The target is a family IA HAD hydrolase from Corynebacterium, possibly a single domain of it: MPKLLFDLYGVLLRPATPEAHAELERFLAPANPEAFWEAYNFFRPDYDAGIFSDSHYWNEIAARAGMEPIDCAGAVACENQYLLEADPEMVALVKGLIGEGFSVGILSNIPTTLAEQVRAQHPWLTECAAVTLSCDIGVAKPHPEAYRVAVDALAAQPKDTHFFDDSIDYIEGATYCGLHTHLFTGIDSAREVLRGLE

The starting design is a 75-residue minibinder: MSEIIEFLKELAEKKGGKMEERYDELVKFYGLKDPEKRKHAIERFRDNPKVQEKLRKYYGFTDDDIEALKEVINR

Here is the predicted structure of the unmutated complex.
Amino acid sequence: MPKLLFDLYGVLLRPATPEAHAELERFLAPANPEAFWEAYNFFRPDYDAGIFSDSHYWNEIAARAGMEPIDCAGAVACENQYLLEADPEMVALVKGLIGEGFSVGILSNIPTTLAEQVRAQHPWLTECAAVTLSCDIGVAKPHPEAYRVAVDALAAQPKDTHFFDDSIDYIEGATYCGLHTHLFTGIDSAREVLRGLE
Amino acid sequence: MSEIIEFLKELAEKKGGKMEERYDELVKFYGLKDPEKRKHAIERFRDNPKVQEKLRKYYGFTDDDIEALKEVINR
Repeated sequence: MPKLLFDLYGVLLRPATPEAHAELERFLAPANPEAFWEAYNFFRPDYDAGIFSDSHYWNEIAARAGMEPIDCAGAVACENQYLLEADPEMVALVKGLIGEGFSVGILSNIPTTLAEQVRAQHPWLTECAAVTLSCDIGVAKPHPEAYRVAVDALAAQPKDTHFFDDSIDYIEGATYCGLHTHLFTGIDSAREVLRGLE
Repeated sequence: MSEIIEFLKELAEKKGGKMEERYDELVKFYGLKDPEKRKHAIERFRDNPKVQEKLRKYYGFTDDDIEALKEVINR
């Protein structure tokens, strides 16, 4: 029986919008926005993997981007407020799959404080067979260990696991690990794939 | 720092096992061919216990291998 593994952001949870990024930029008011976003992206894997705490992440960004010290708690609050909303149709789909007897797991790149907030906001996550978060396991997609931990948490084999993610890079990482992969482009394409598995 | 990549390649060839099997993953996913990403990665290899634990458990490094890596990094 196939095991199902879903991403959060861009699949089950709404990702940051350009407006949300613009508000973070206005809040921080960097003298050089390009340098800020370069630093933000450069350190994000360490933050997602739980290697960097909130303060370590924002302090490293400030240092690399040549910024004044960042209000780290403020930056976290400003960013995370836009990262808590689920896609209700996709959540209902996952709940339906669980009710049909599928083992459903999560594999997500997410930093520690956001992960705590997401778990608190979305108790339906406890209905999943496994919830594998980068900050909990110390490694993020597309690193092969992330997929192997998630598959093992489902008591599965890669060849029996179907992975849904909106990121081409993360799909490529899963393919390398021998998972069946499905680039997520919307709920209708996911339903078509899932119909073939029932 | 090609010296770090050469060290890791030689170590992987000598050790075999997980380290040799996963050498290409190590180079690719830590970005070791890009000088700036390499600099960041080797700082984590040297200083971060969580990353060192990944080197041991996933990549098959021994404690001696990590110490030898640190010596190359510090050159």

The site has two patches. Binder helix 3 lies against the first, around target Phe42, Asp46 and Arg64, while helices 2 and 4 cover the second, from target Cys135 to Asp152 together with Tyr176. All structures and outcomes here come from comparing computed models, and none is measured. Each mutant is built on the best design so far, called the reference, and compared with it.

The mutant with phenylalanine in place of Glu36 and glutamate in place of Lys54 is predicted to bind more weakly than the reference. Binder Glu36 forms a salt bridge with target Arg64, and binder Lys54 another with target Glu145. Neither replacement can keep its pairing, so either could be responsible. The mutant has no reliable pose to inspect.

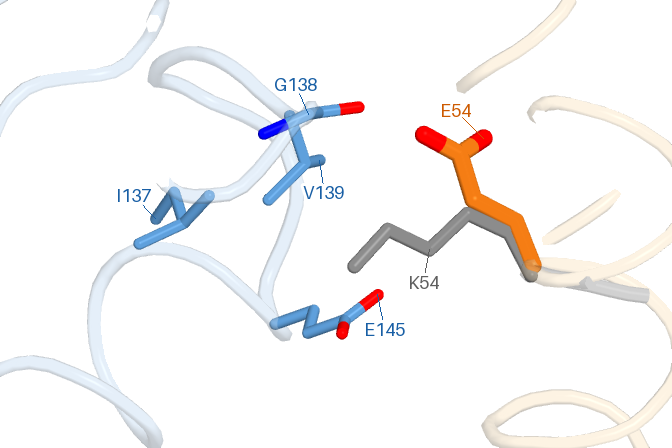
Glutamate (orange) in place of Lys54 (gray), overlaid on the reference pose, with target Ile137, Gly138, Val139 and Glu145 in blue. Throughout, dashed lines are the polar contacts of just the one model drawn; only those that persist from model to model count as bonds in the text.

Modelling suggests that leucine in place of Glu36, with serine in place of Asn48, hinders recognition of the target. Binder Asn48, in a loop, only grazes target Ile51, so losing the charge opposite target Arg64 looks the likelier cause. The swaps are not tested apart, however, and their new contacts are uncertain.

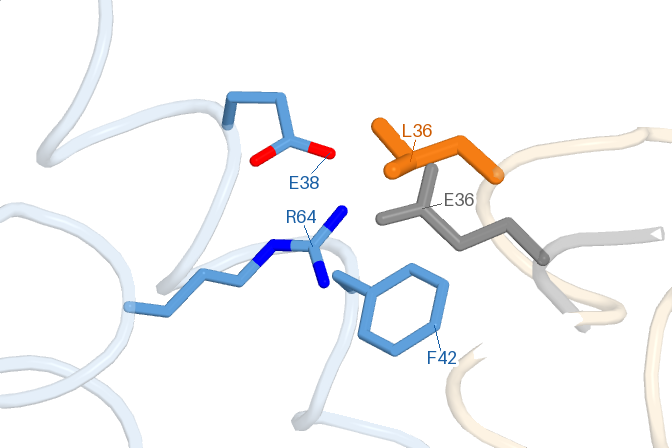
Leucine in place of Glu36, with target Glu38, Phe42 and Arg64.

In silico, glutamine in place of Glu25 and asparagine in place of Val51 should together lower affinity. Binder Glu25 pairs with target Arg148 and hydrogen-bonds to target Tyr176, while binder Val51 rests on target Ile51. The mutant cannot be placed with confidence, but it plausibly gives up both a salt bridge and a nonpolar contact.

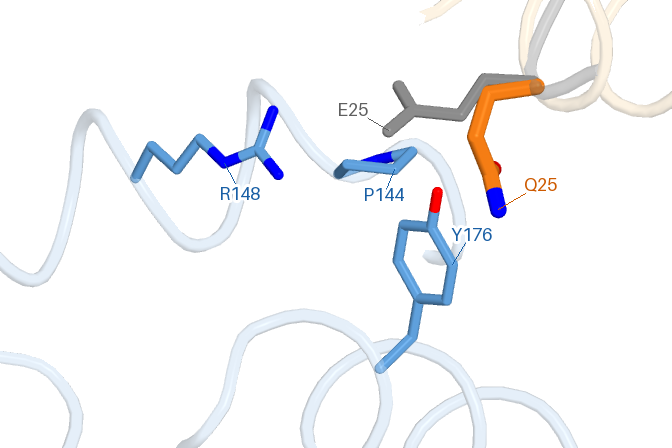
Glutamine in place of Glu25, overlaid on the reference pose, with target Pro144, Arg148 and Tyr176.

Tyrosine in place of Phe29, with lysine in place of Tyr30, seems to hurt predicted binding. Binder Phe29 lies against target Pro142, His143 and Pro144, and binder Tyr30 brushes the same histidine. An added hydroxyl and a charge may be costly to bury there, though no dependable pose confirms this.

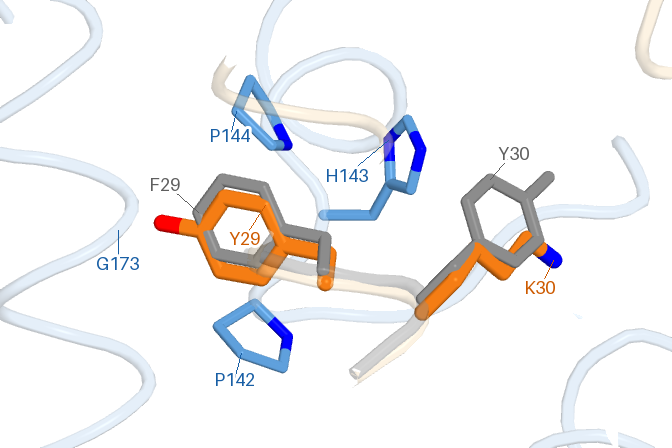
Tyrosine in place of Phe29 and lysine in place of Tyr30, with target Pro142, His143, Pro144 and Gly173.

With methionine in place of Phe29 and asparagine in place of Glu36, the design is a weaker predicted binder than the reference. Its placement is unresolved. A flexible chain may cover target Pro142 to Pro144 less well than a flat ring, and a neutral amide cannot form the salt bridge to target Arg64.

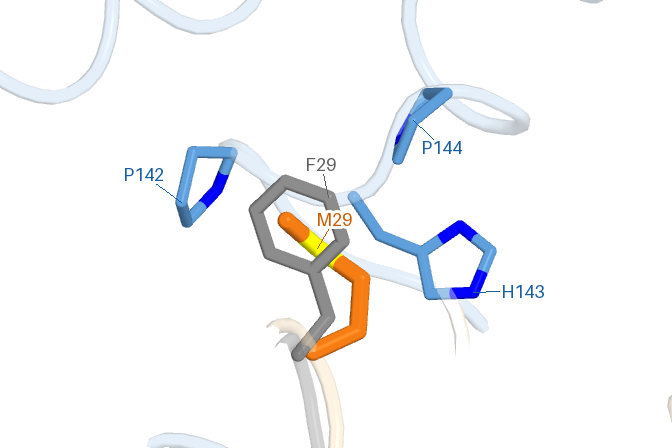
Methionine in place of Phe29, overlaid on the reference pose, with target Pro142, His143 and Pro144.

Our model suggests that arginine in place of Lys28, with phenylalanine in place of Lys54, enhances recognition. Binder position 54 gives up its salt bridge to target Glu145 and its hydrogen bond to the target Ile137 backbone, and the ring settles against target Val139, His143 and Glu145. Binder Arg28 just reaches target Tyr176, whereas the lysine has no steady partner. Elsewhere, binder Arg22 picks up a salt bridge to Glu145, and binder Tyr58 loses contact with target His143 and Arg148. Nonpolar packing at position 54 may explain the gain, although neither swap is isolated. Both go into the new reference.

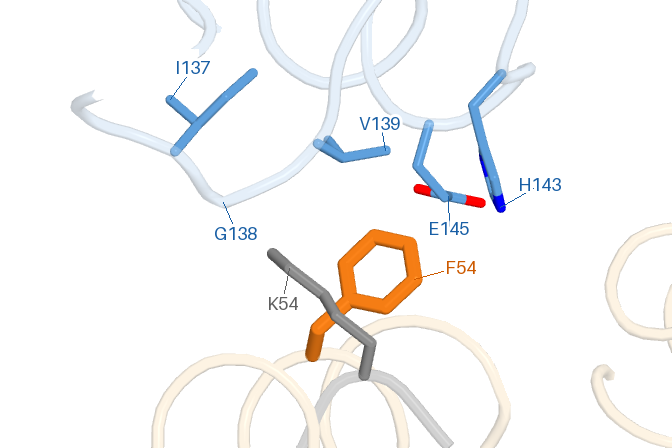
Phenylalanine in place of Lys54, with target Ile137, Val139, His143 and Glu145.

Histidine in place of Lys50 is expected to lower affinity. In the reference, this binder lysine donates a hydrogen bond to the backbone of target Cys135. Histidine is shorter and mostly neutral, so it may fail to reach that carbonyl, but the modelled complex is too uncertain to tell.

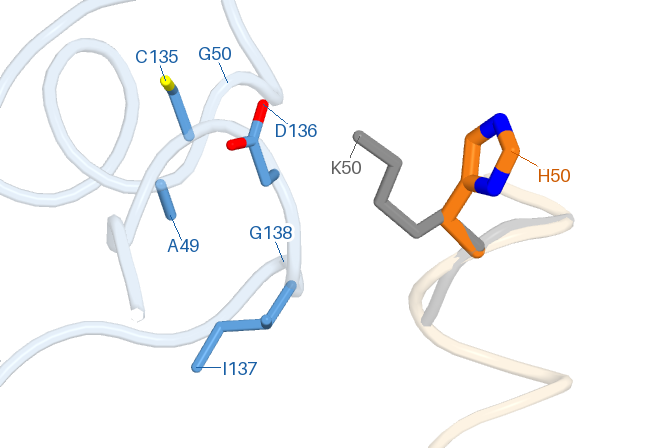
Histidine in place of Lys50, overlaid on the reference pose, with target Gly50 and Cys135 to Gly138.

Methionine in place of Glu36 appears to hurt modelled binding badly, and no clear pose emerges. Binder Glu36 leans on target Phe42 while pairing with target Arg64. Methionine could in principle supply the packing, so this single swap points to the negative charge as the important feature.

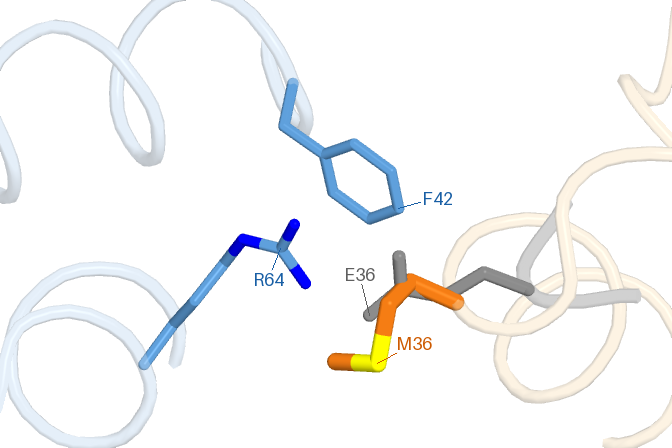
Methionine in place of Glu36, with target Phe42 and Arg64.

The mutant with arginine in place of Lys50 is computed to be a far weaker binder than the reference. Positive charge alone seems insufficient: the broad guanidinium group may not fit where the lysine's compact amine meets the target Cys135 backbone. Without a trustworthy pose, that remains a guess.

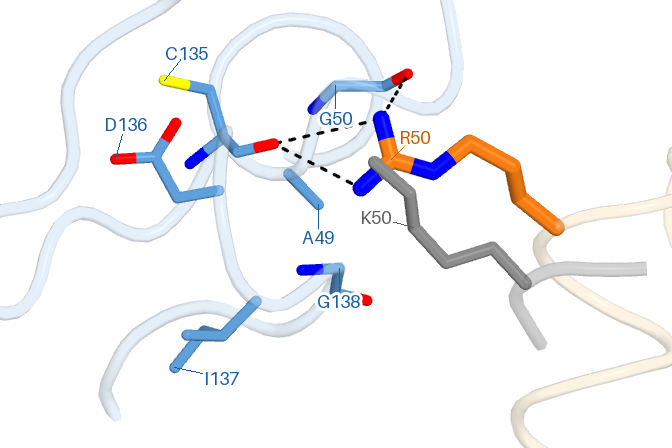
Arginine in place of Lys50, with target Gly50 and Cys135 to Gly138.

The calculations suggest that leucine in place of Arg28, with glutamate in place of Lys39, hinders recognition. Binder Arg28 only skims target Tyr176, binder Lys39 has no consistent partner, and the mutant's placement is uncertain. The contacts do not explain this result.

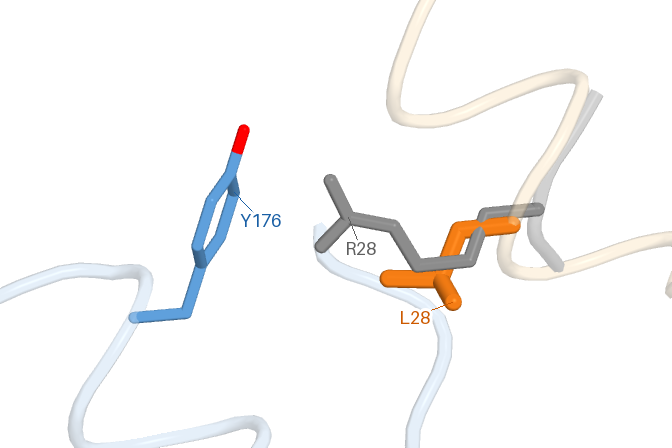
Leucine in place of Arg28, with target Tyr176.

In silico, isoleucine in place of Glu36 should reduce affinity. Like the earlier replacements at this binder position, it leaves the pose in doubt and offers no charge to target Arg64. A greasier side chain beside target Phe42 apparently does not compensate.

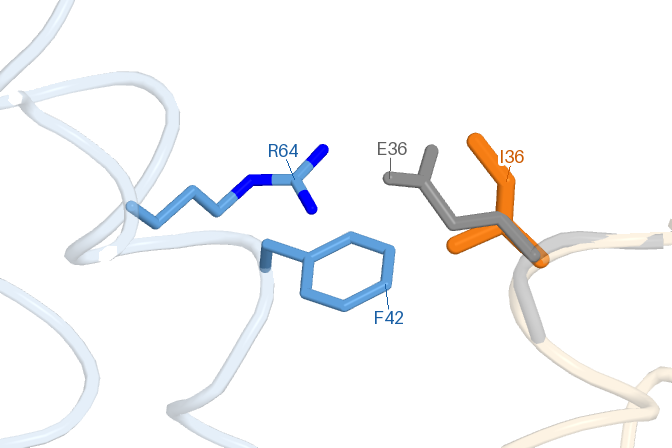
Isoleucine in place of Glu36, overlaid on the reference pose, with target Phe42 and Arg64.

Phenylalanine in place of Glu25, with methionine in place of His40, seems to damage predicted binding severely. The first swap removes the carboxylate that engages target Arg148 and Tyr176, and the second removes a ring lying against target Phe42 and Phe43. No firm pose results, and the loss could arise at either patch.

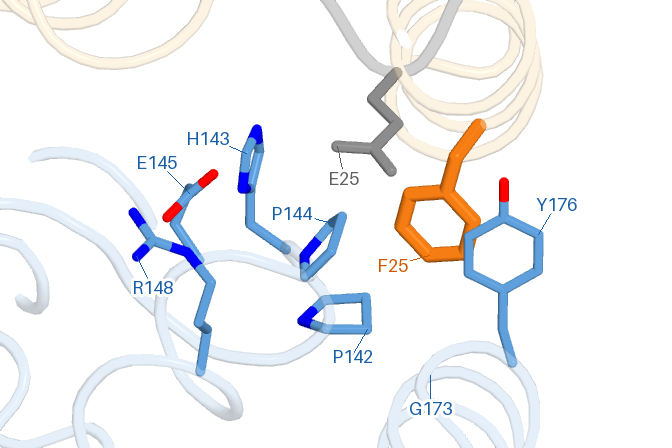
Phenylalanine in place of Glu25, with target Pro144, Glu145, Arg148 and Tyr176.

The mutant with arginine in place of His40 and aspartate in place of Thr62 is predicted to bind more strongly than the reference. Binder position 40 trades packing against target Phe42 and Phe43 for a salt bridge with target Asp46, while loop position 62 makes no steady contact before or after. Binder Phe29 gains a backbone hydrogen bond to target His143, binder Tyr30 packs against that histidine, and binder Lys50 bonds to the target Asp136 backbone. Binder Arg22 loses its bridge to target Glu145, and binder Phe54 leaves His143. The new charge pair is a plausible cause, though a contribution from Asp62 cannot be excluded. Both swaps are carried forward.

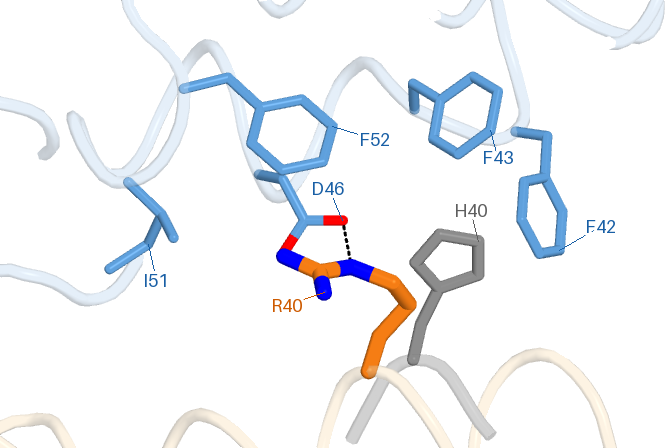
Arginine in place of His40, with target Phe42, Phe43, Asp46 and Ile51.

Modelling suggests that valine in place of Glu25, with lysine in place of Arg44, greatly hinders recognition. Valine cannot keep the polar links to target Arg148 and Tyr176. Binder Arg44 pairs with target Asp46, hydrogen-bonds to the target Pro45 backbone and touches target Ile51, a combination lysine may struggle to reproduce. The new contacts are unresolved, and the effects of the two swaps cannot be separated.

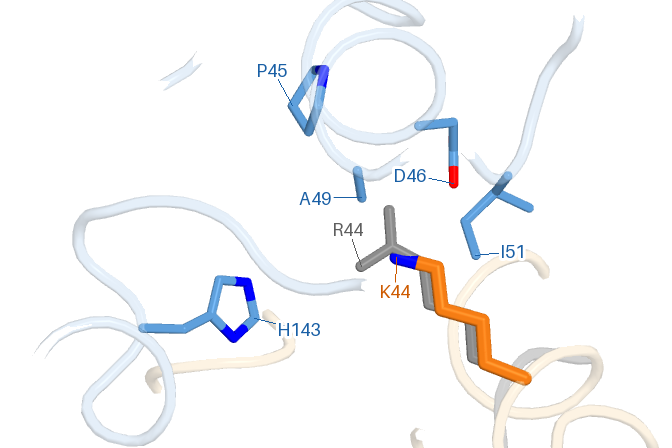
Lysine in place of Arg44, overlaid on the reference pose, with target Pro45, Asp46 and Ile51.

Asparagine in place of Phe29 is expected to lower affinity sharply. In the reference, the binder's ring spans target Pro142, His143, Pro144 and Tyr176. Proline and aromatic rings make good partners for phenylalanine, and a small polar amide probably cannot cover them. The mutant finds no convincing pose.

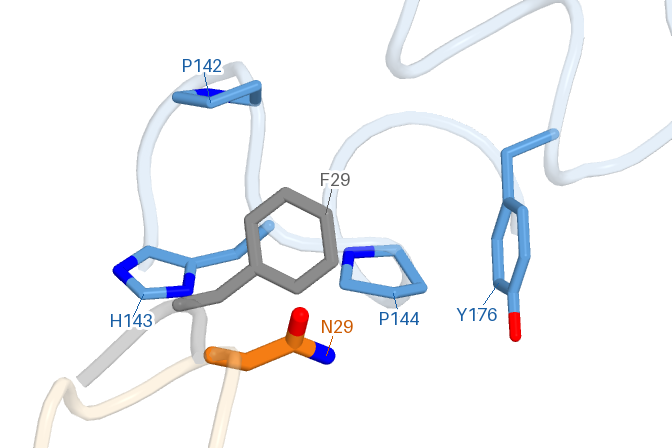
Asparagine in place of Phe29, with target Pro142, His143, Pro144 and Tyr176.

Tyrosine in place of Phe29, with glutamate in place of Lys50, appears to hurt computed binding greatly. The binder shifts on the target. Its Tyr29 keeps target Pro142 to Pro144 but loses Tyr176 and the backbone hydrogen bond to His143. Its Glu50, unable to donate a hydrogen bond to the target Asp136 backbone, sits instead by target Pro45, Asp46 and His143. Binder Glu43 takes over target Phe42 and Arg64 from binder Glu36. Either swap could drive this rearrangement, and the new contacts apparently do not make up for the old.

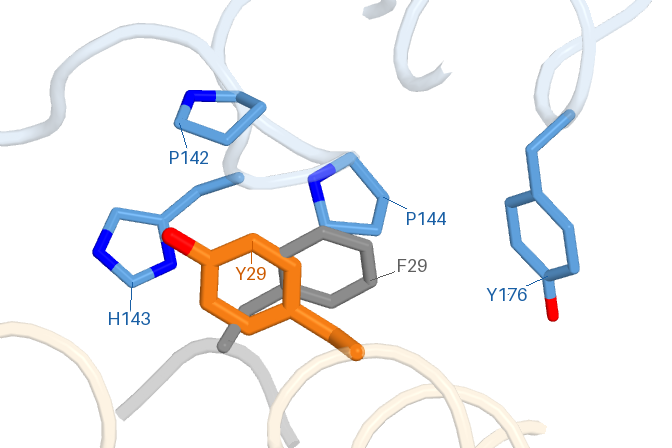
Tyrosine in place of Phe29, with target Pro142, His143, Pro144 and Tyr176.

With serine in place of Phe29 and valine in place of Lys37, the design is a far weaker predicted binder than the reference, and its pose is unreliable. Binder Lys37 has no lasting target contact, so suspicion falls on the missing ring over target Pro142 to Pro144, in line with the asparagine result.

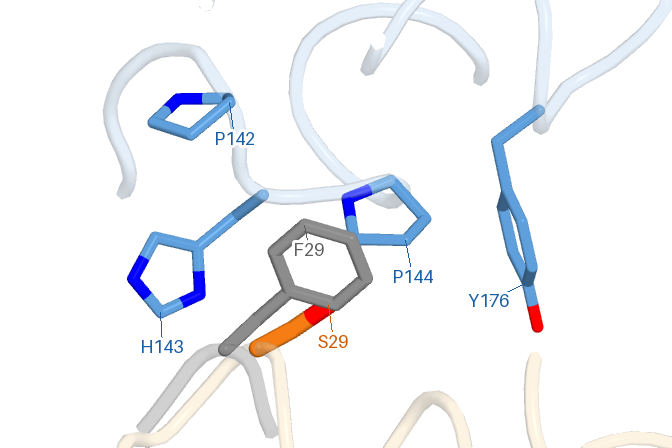
Serine in place of Phe29, overlaid on the reference pose, with target Pro142, His143, Pro144 and Tyr176.

Our model suggests that leucine in place of Phe54 greatly enhances recognition. Leucine keeps the contacts with target Val139 and Glu145 and drops the one with Val149. Meanwhile, binder Tyr30 gains a hydrogen bond to target Glu145, binder Asn48 settles on target Ile51, and binder Lys50 packs against target Asp136. The smaller nonpolar side chain may let the surrounding helices seat more closely. This mutant becomes the reference.

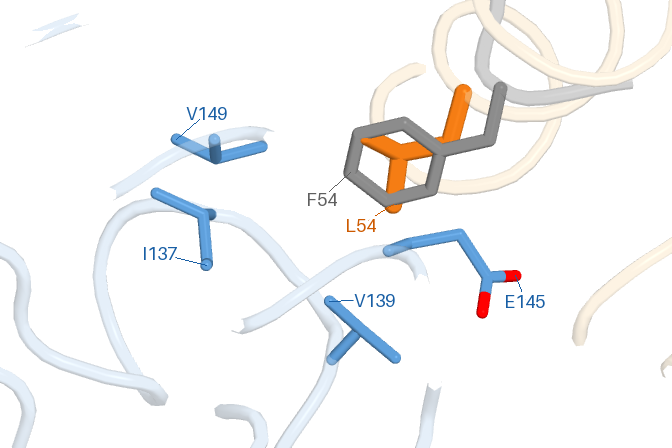
Leucine in place of Phe54, with target Ile137, Val139, Glu145 and Val149.

The best design overall carries Arg28, Arg40, Leu54 and Asp62, has a confidently modelled interface, and is predicted to bind far better than the start: MSEIIEFLKELAEKKGGKMEERYDELVRFYGLKDPEKRKRAIERFRDNPKVQELLRKYYGFDDDDIEALKEVINR

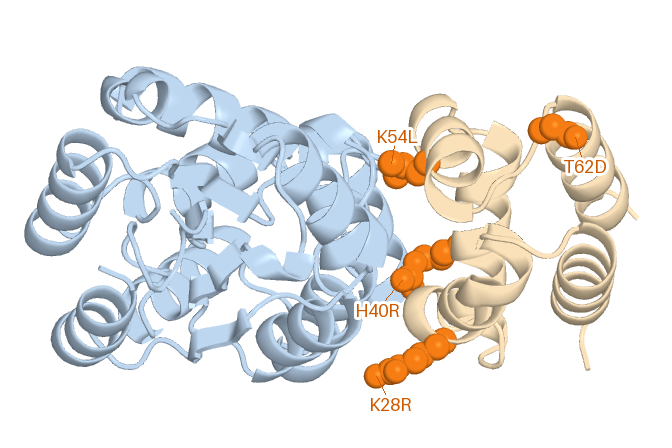
The final complex, with the target pale blue, the binder pale orange and the side chains that differ from the start as orange spheres.

For this target, the predictions favor nonpolar contacts flanked by matched charges. Binder position 29 does best as phenylalanine over target Pro142 to Pro144 and Tyr176, and position 54 as leucine against target Val139 and Glu145. Around them, the models favor binder glutamates at 25 and 36 facing target Arg148 and Arg64, arginines at 40 and 44 facing target Asp46, and lysine at 50 reaching the target backbone near Asp136. Binder Tyr30 and Tyr59 supply hydrogen bonds to target Glu145, and binder Lys57 and Tyr58 engage target Asp152.

Single swaps support the preferences at binder positions 29, 36, 50 and 54, while those at 25, 40 and 44 rest on paired swaps. The predictions argue against neutralizing either glutamate, making position 29 smaller or more polar, or enlarging Leu54 to phenylalanine. They also warn against treating arginine as a safe substitute for Lys50.